Interviewer: Which surface of the target does the binder cover?

Designer: The target is the 3-deoxy-D-manno-octulosonate 8-phosphate phosphatase KdsC from unclassified Elusimicrobiota, possibly a single domain of it. The binder, a 63-residue miniprotein, covers an exposed strand and the lysine-rich helices on either side. All structures and binding outcomes here are computed, not measured.

Interviewer: The target sequence is: MKKTIISKAKKVRLIATDVDGVLTDGSIIIRESGEEVKTWNVKDGLGLYLAKRSGDGIKFAWITGRKSRQVKERAKDMGIDILVQDCMKKRDAMETIIKKLKITPEEVIYIGDDLVDIPVFRYVGLSACPKDAPMEVKREATFIASCEGGKGILREVVELVLKSRGLWEKATRGYI

The binder starts as: MKKKSKYLVLEGRDKDGRLNIQIFGLIKNEEDRKKAIEEWEEFAKENDIKDRKMELIEVESDD

The two are predicted to dock like this:
Amino acid sequence: MKKTIISKAKKVRLIATDVDGVLTDGSIIIRESGEEVKTWNVKDGLGLYLAKRSGDGIKFAWITGRKSRQVKERAKDMGIDILVQDCMKKRDAMETIIKKLKITPEEVIYIGDDLVDIPVFRYVGLSACPKDAPMEVKREATFIASCEGGKGILREVVELVLKSRGLWEKATRGYI
Amino acid sequence: MKKKSKYLVLEGRDKDGRLNIQIFGLIKNEEDRKKAIEEWEEFAKENDIKDRKMELIEVESDD
């Protein structure tokens, strides 16, 4: 991991992420009733829990272009601080979050998987994308995650931030 | 050309004291605003969200 990435990760006060194709594998499952169903990876849930145990005060935000009851319910279950739904202008949503939290773009890492995320990558201090993201997205991200979308990317980013700040041992005490 | 976009920010605390913020945008008219507030109020009642606050935040975006 490059020293520049570690140095920037130390400044992170907000971990923000797209939902579909990042927290999920991007599949659209439609029930006979017409209801959409999403599948989630449990590794991201434990990642969030470890971040809270660290006592670091890192905030979490989810930004999605879709309105989804499943996303709202999952965000509540995980204790996500900020949820932005039905927003196609993600860079504007990010600026809104930054203004609300009174932080700077340099204090944000953003995880995205597709072309609509690139304006956010260019706005924030750090960005990441899944291993299976399109080449145009990979070129713009600060780093490429080791896993594909839906396979624990949020967990991977949390680990980066906590390790960069020397909080990994505290967060994992009692497990390892 | 840059223009201003409006986002409605709705905040409260859950039963554990944890921050809960929902952001609705783009707010283009009063109907968008009313729908966002109704959705938030339903969620807030179901989840016993306390200390509720609302604000409108403007951001500049490229057209």
């Amino acid at each position: 991991m490059k020293k520049t990435i570690i140095s920037k990760a130390k400044k992170v006060r907000l971990i923000a992420t797209d939902v579909d194709g990042v927290l999920t594998d991007g599949s659209i499952i439609i029930r006979e009733s017409g209801e959409e169903v999403k599948t989630w990876n449990v590794k991201d849930g434990l990642g969030l829990y470890l971040a809270k145990r660290s006592g670091d005060g890192i905030k979490f935000a989810w930004i999605t272009g879709r309105k989804s009851r499943q996303v709202k319910e999952r965000a509540k279950d995980m204790g996500i601080d900020i949820l932005v739904q039905d927003c196609m202008k993600k860079r504007d949503a990010m600026e809104t979050i930054i203004k609300k939290l009174k932080i700077t773009p340099e204090e944000v890492i953003y995880i995205g998987d597709d072309l609509v995320d690139i304006p956010v990558f260019r706005y924030v201090g750090l960005s990441a994308c899944p291993k299976d993201a399109p080449m145009e997205v990979k070129r713009e991200a600060t780093f490429i995650a080791s896993c594909e979308g839906g396979k624990g990317i949020l967990r991977e980013v949390v680990e980066l931030v906590l390790k960069s700040r020397g909080l990994w041992e505290k967060a994992t005490r009692g497990y390892i | 050309m840059k223009k201003k976009s409006k986002y409605l920010v709705l905040e409260g605390r859950d039963k554990d004291g944890r921050l809960n913020i929902q952001i609705f945008g783009l707010i283009k008219n009063e109907e968008d605003r009313k729908k966002a507030i109704e959705e938030w109020e339903e969620f807030a009642k179901e989840n016993d969200i306390k200390d509720r606050k609302m604000e409108l935040i403007e951001v500049e975006s490229d057209d």

What does V59R do to the binder?

Designer: V59, on the binder's third strand, rests against target D92, E95 and T96. With arginine, predicted binding is greatly reduced, and the complex has no reliable placement. The nearby acids might seem inviting, but a long, charged side chain probably fits poorly where valine sat.

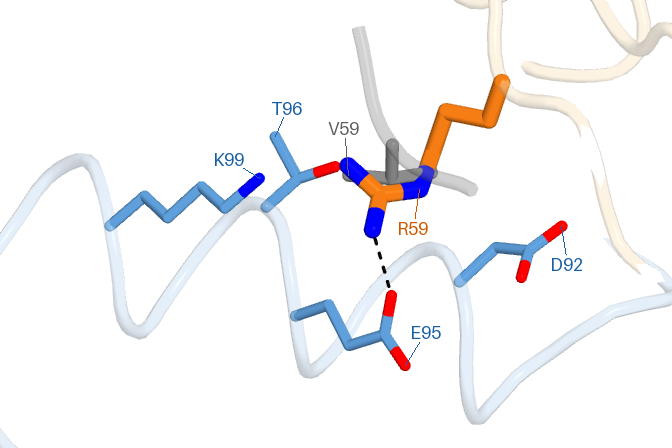
V59R beside target D92, E95, T96 and K99, with the old side chain gray, the new one orange and target residues blue. In every panel, a dashed line is a polar contact in that particular model; some don't hold up in repeat predictions, and the text doesn't count them.

Interviewer: What about V9R + E55D?

Designer: Both binder residues meet target K100: V9 packs against it from the first strand, and E55 forms a salt bridge from the third. Predicted affinity decreases sharply, leaving the pose uncertain. Arginine may repel the lysine, or the shorter aspartate may fall short of it; the pair doesn't tell us which.

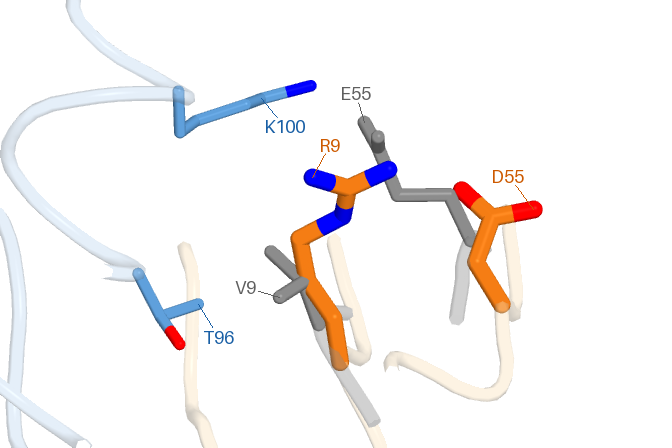
V9R + E55D with target T96 and K100.

Interviewer: And I23W + I57L?

Designer: I23, on the binder's second strand, nestles among target I82, V84, T96 and I97, and its backbone hydrogen-bonds to target L83. Binder I57 lies against target T96, K99 and K100. Predicted binding is greatly reduced, with no dependable model of the complex. Tryptophan may overfill its site, though leucine could contribute too.

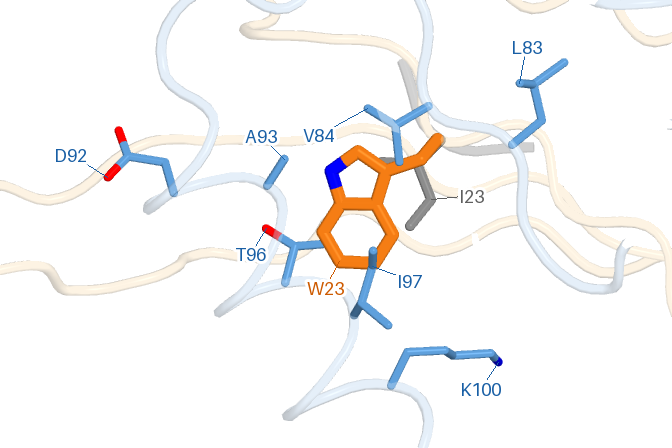
I23W, laid onto the earlier design's pose, with target residues including V84, T96 and I97.

Interviewer: How does I23F fare alone?

Designer: It replaces the same isoleucine in that largely nonpolar patch. Predicted affinity again decreases steeply, and the binder's position is unresolved. An aromatic ring here is enough to cause the loss, probably by crowding the paired strands.

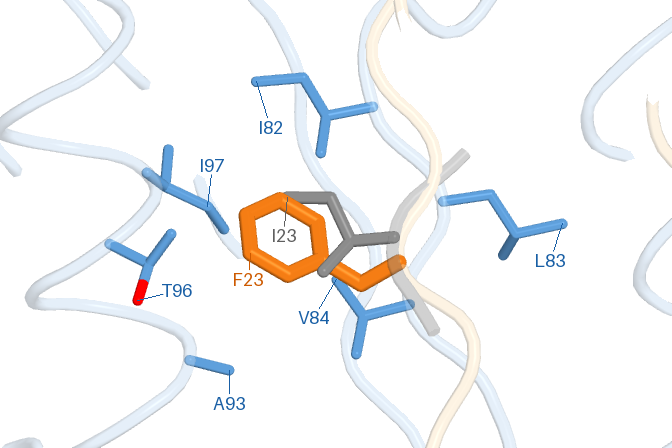
I23F among target I82, V84, T96 and I97.

Interviewer: What happens with R18I + F43T?

Designer: R18, on the binder's second strand, only grazes target G79, while F43, on its helix, leans on target K72 and K76. Predicted binding is heavily reduced, and no trustworthy pose emerges. Threonine would cover less of the lysines' hydrocarbon stems, but I can't separate that from the loss of arginine.

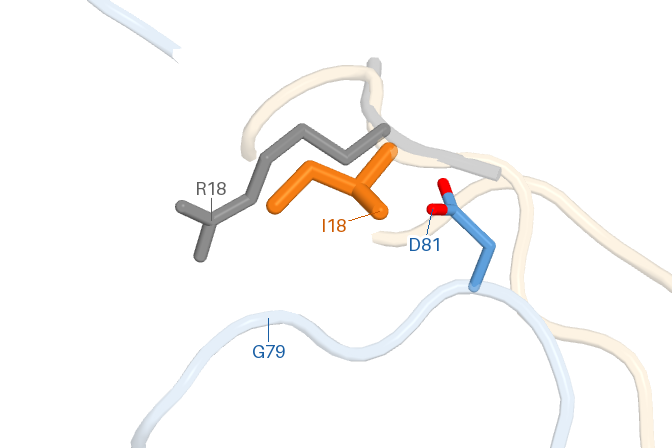
R18I, laid onto the earlier design's pose, near target G79 and D81.

Interviewer: And V59H?

Designer: This returns to the valine against target D92, E95 and T96. Predicted affinity decreases, less severely than with arginine, and the pose is again uncertain. Both replacements are larger and more polar, suggesting that the site suits something compact and nonpolar. The starting sequence remains the best design so far.

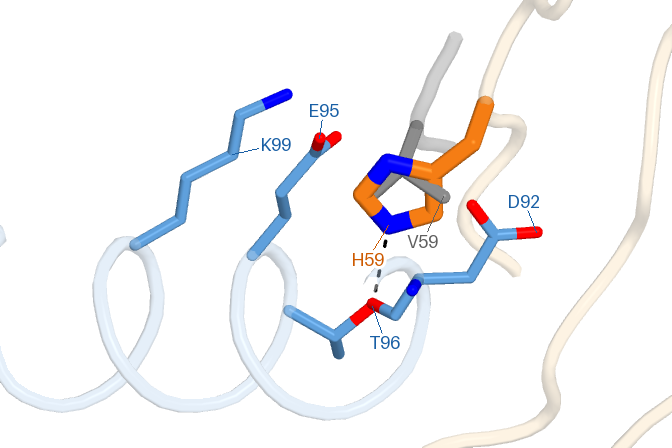
V59H with target D92, E95, T96 and K99.

Interviewer: What does Q22E do?

Designer: Q22, on the binder's second strand, makes only glancing contact with target K72 and L83. Predicted binding is greatly improved, making this the best design so far. E22 forms a salt bridge with K72, so the likely gain is a complementary charge at almost unchanged size. Elsewhere, binder E46 pairs with target R69, and binder Y7 hydrogen-bonds to target D92 while leaving C87.

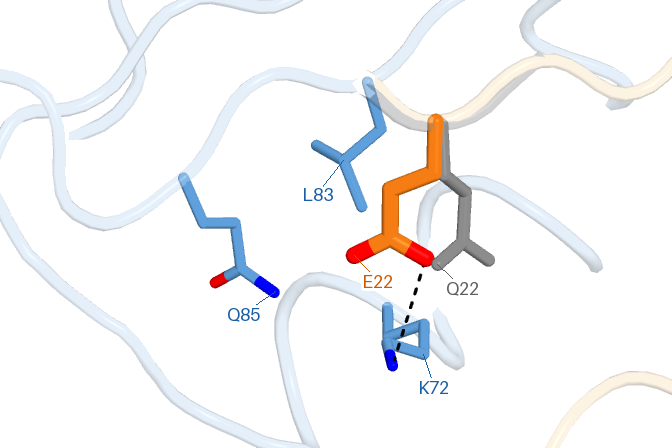
Q22E with target K72, L83 and Q85.

Interviewer: With E22 in place, what about Y7F + F43W?

Designer: Y7, on the binder's first strand, has that bond to D92 and packs against target D92 and T96. F43 now rests on target K72 alone. Predicted affinity increases, and both substitutions join the best design so far.

F7 gives up the hydrogen bond but touches target C87, D92, A93 and T96, while W43 spans K72 and K76. Binder S5 now bonds to D92, and V59 reaches target K99. Broader packing plausibly helps, though neither substitution can be credited alone.

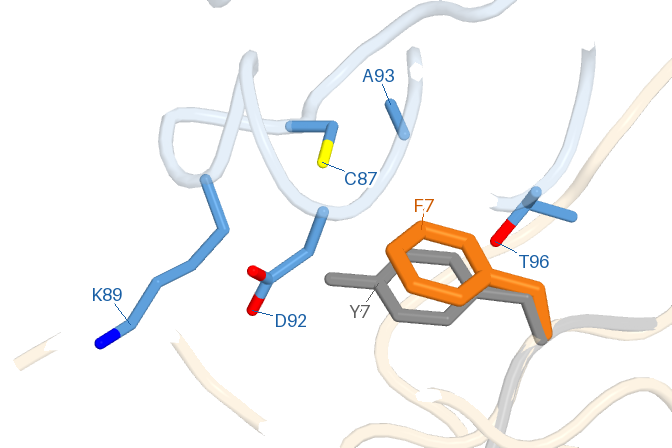
Y7F with target C87, D92, A93 and T96.

Interviewer: How does the next step, G25H, go?

Designer: G25 sits in a binder loop, skimming target D86 and C87. Predicted binding is reduced, so glycine stays. Histidine packs against target C87 and K89, but binder I23 loses touch with target I97. The added bulk may shift the strand, or the loop may need glycine's flexibility.

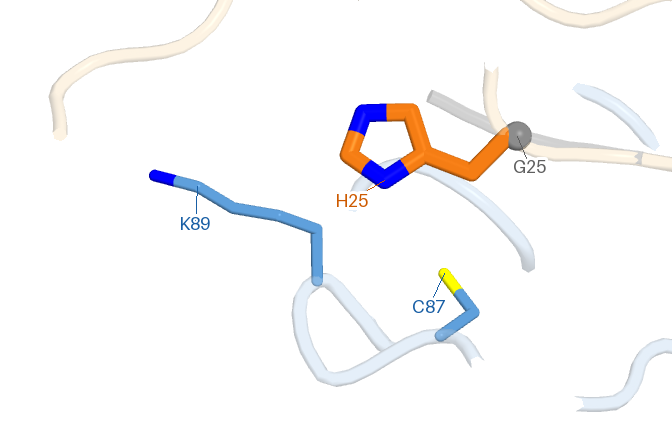
G25H beside target C87 and K89.

Interviewer: And I21L + I23L?

Designer: I21, also on the second strand, makes backbone hydrogen bonds to target D81 and L83 and packs against I82 and K100. I23 occupies its nonpolar patch. Predicted affinity decreases a great deal.

Binder L21 keeps the same partners and the backbone bonds survive, but L23 loses target I82 and I97, and binder V9 leaves K100. Isoleucine branches next to the backbone, which favors strands, so leucine may suit this pairing less well. Either substitution could be responsible.

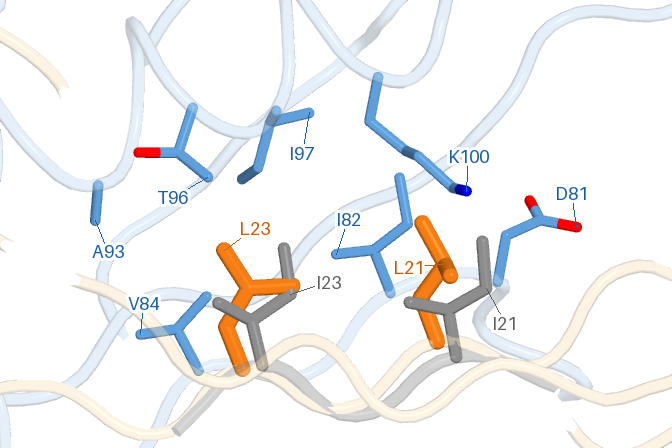
I21L + I23L with target D81, I82, V84, T96, I97 and K100.

Interviewer: What about R18K?

Designer: The arginine just brushes target G79. With lysine, predicted binding is essentially unchanged, so R18 stays. K18 packs on G79, hydrogen-bonds to the backbone of target G79 and I80, and forms a salt bridge with D81. Such polar contacts may barely repay the cost of displacing water.

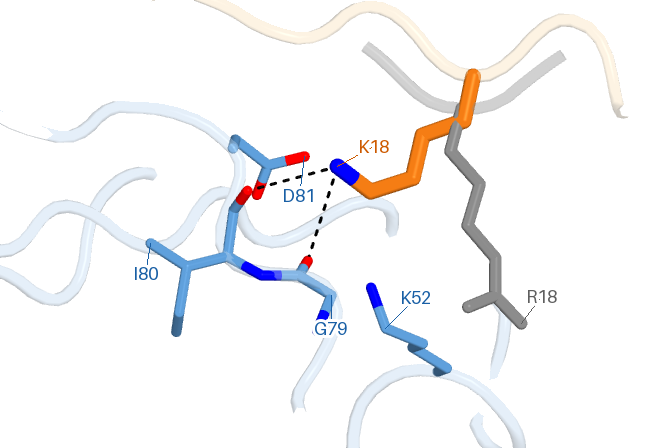
R18K with target G79, I80 and D81.

Interviewer: And I23V?

Designer: This shortens the isoleucine touching target I82, V84, T96 and I97. Predicted affinity holds about level, and isoleucine is retained. Valine keeps only the V84 packing and the backbone bond to L83. Lost contacts alone therefore don't explain the double-leucine result. Modest size and branching near the backbone seem to matter more here.

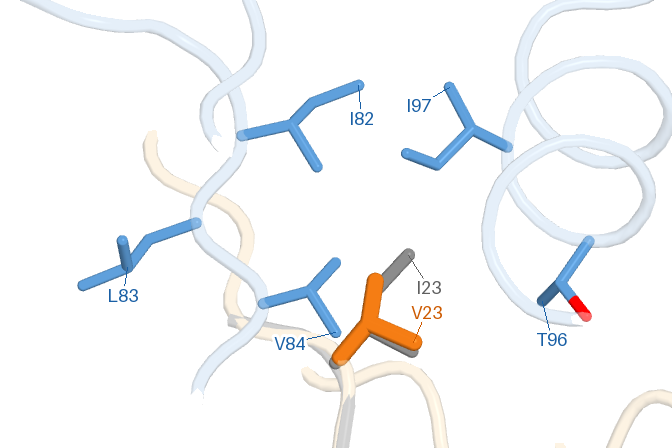
I23V with target I82, L83, V84, T96 and I97.

Interviewer: How does I57Y turn out?

Designer: I57 lies on the third strand against target T96, K99 and K100. Predicted binding is about the same, and the substitution isn't kept. Tyrosine touches the same residues, perhaps because flexible lysines can make room for a ring.

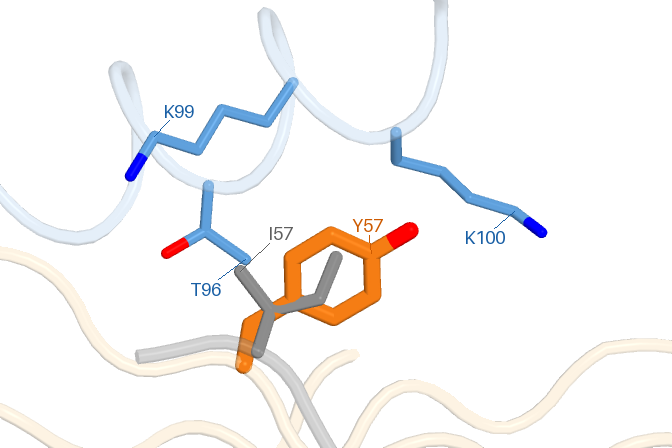
I57Y against target T96, K99 and K100.

Interviewer: What about L10F + I23V?

Designer: L10, on the first strand, has no lasting contact with the target, and I23 is in its usual patch. The pair leaves predicted binding effectively unchanged and is set aside. F10 stays clear of the target, and V23 behaves as before. Binder E11 gains packing on target K100, and binder L19 on target K59, without evident benefit.

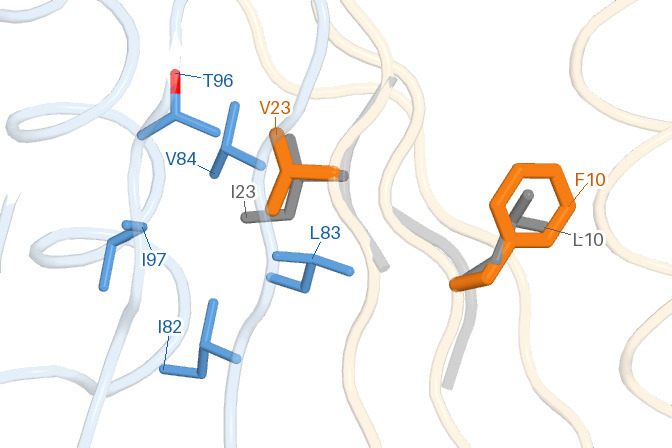
L10F + I23V with target I82, L83, V84, T96 and I97.

Interviewer: And L26P?

Designer: L26, in a binder loop, rests on target K89. Predicted affinity hardly moves, so leucine remains. Proline keeps that contact, while binder S5 loses its hydrogen bond and packing with target D92, suggesting those are dispensable.

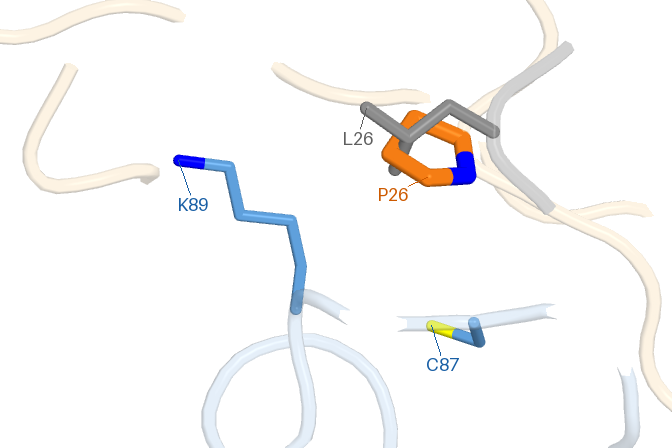
L26P near target C87 and K89.

Interviewer: What does S61K do?

Designer: S61, in the binder's tail, hydrogen-bonds to target D92. Predicted binding is little changed, and serine stays. Lysine scarcely reaches D92 despite its opposite charge, so the serine's bond probably contributes little.

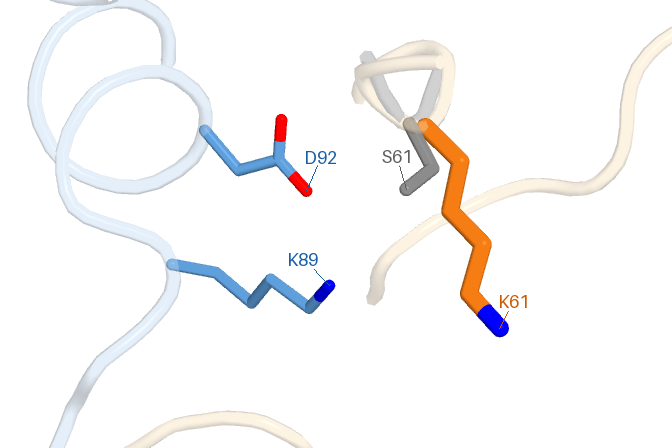
S61K near target K89 and D92.

Interviewer: How about E22D + E58L?

Designer: E22 holds the salt bridge with target K72, and E58, on the third strand, makes a backbone hydrogen bond to target K99. Predicted affinity decreases markedly, so both glutamates stay.

Both interactions persist, however. Binder I23 even gains a backbone bond to target Q85, and W43 a hydrogen bond to target E73, while S5 loses packing on D92. These contacts don't explain the drop. Aspartate's shorter reach or the loss of an acid near the target's lysines could be involved.

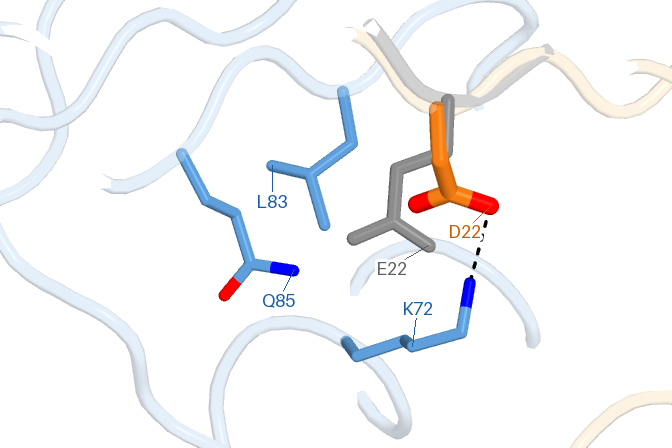
E22D with target K72, L83 and Q85.

Interviewer: And D62E?

Designer: D62, in the tail, packs against target R91 and makes a backbone hydrogen bond to D92. Predicted binding is practically unchanged, and aspartate is kept. Glutamate preserves those contacts and adds packing on D92, but brings like charges together, so the effects may cancel.

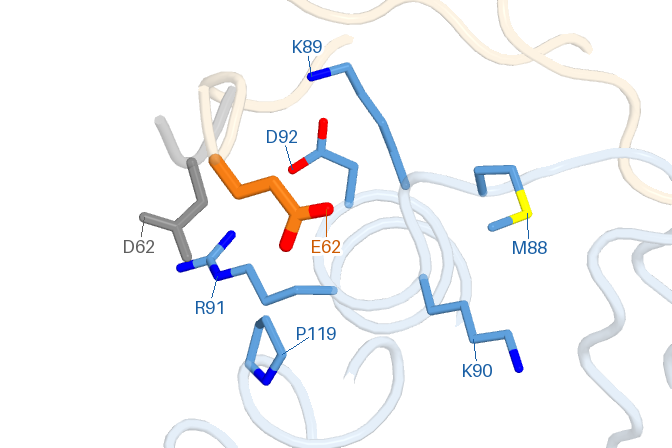
D62E with target residues including R91 and D92.

Interviewer: What happens with R33M?

Designer: R33, on the binder's helix, makes no consistent contact with the target. Predicted affinity stays much the same, and the substitution isn't adopted. Methionine makes none either, which fits a position outside the interface.

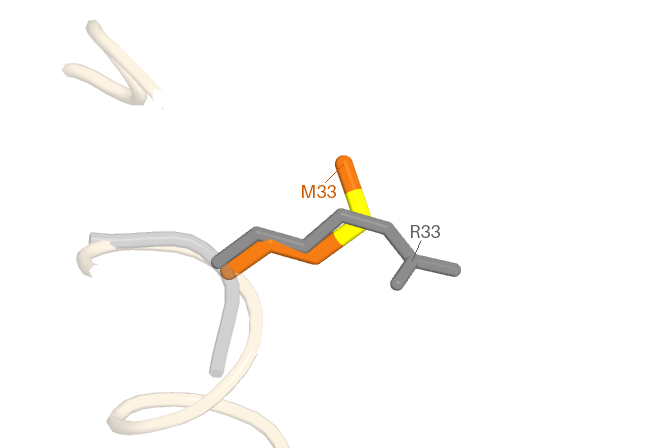
R33M, with no target residue close enough to be drawn.

Interviewer: Which design comes out best overall?

Designer: The one with Y7F + Q22E + F43W. Its predicted binding is greatly improved over the start, and its interface is modelled with confidence.

Its sequence is: MKKKSKFLVLEGRDKDGRLNIEIFGLIKNEEDRKKAIEEWEEWAKENDIKDRKMELIEVESDD

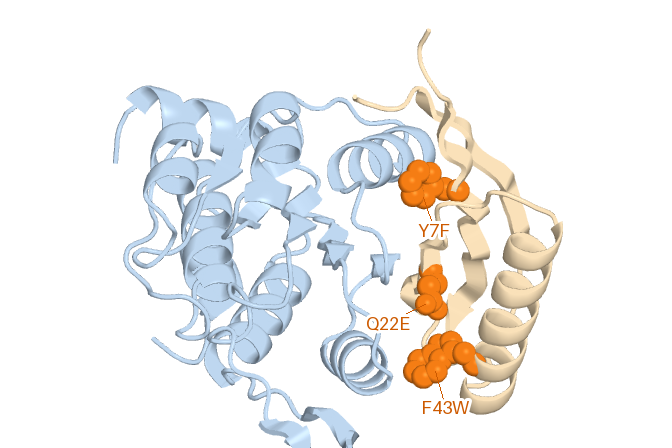
The final complex, with the target pale blue, the binder pale orange and the side chains that differ from the start as orange spheres.

Interviewer: So what does this target want from a binder?

Designer: The predictions favor a strand that pairs with target D81 and L83 through binder I21 and I23, with isoleucine or valine at 23. They favor acids facing the target's basic residues, most clearly binder E22 opposite target K72. Binder E39, E46, E11 and E55 also form salt bridges, though none is tested alone. Aromatic side chains at binder 7 and 43 are favored as a pair, with F7 near target A93 and T96, and W43 across K72 and K76. Binder 59 does best with valine and 25 with glycine, while 57 and the tail are more forgiving.

The predictions argue against aromatic rings at binder 23, larger polar residues at 59 and histidine at 25. They also disfavor V9R + E55D, R18I + F43T, I21L + I23L and E22D + E58L, although the individual causes remain unresolved. Extra contacts, even a salt bridge at binder 18, don't necessarily improve predicted binding.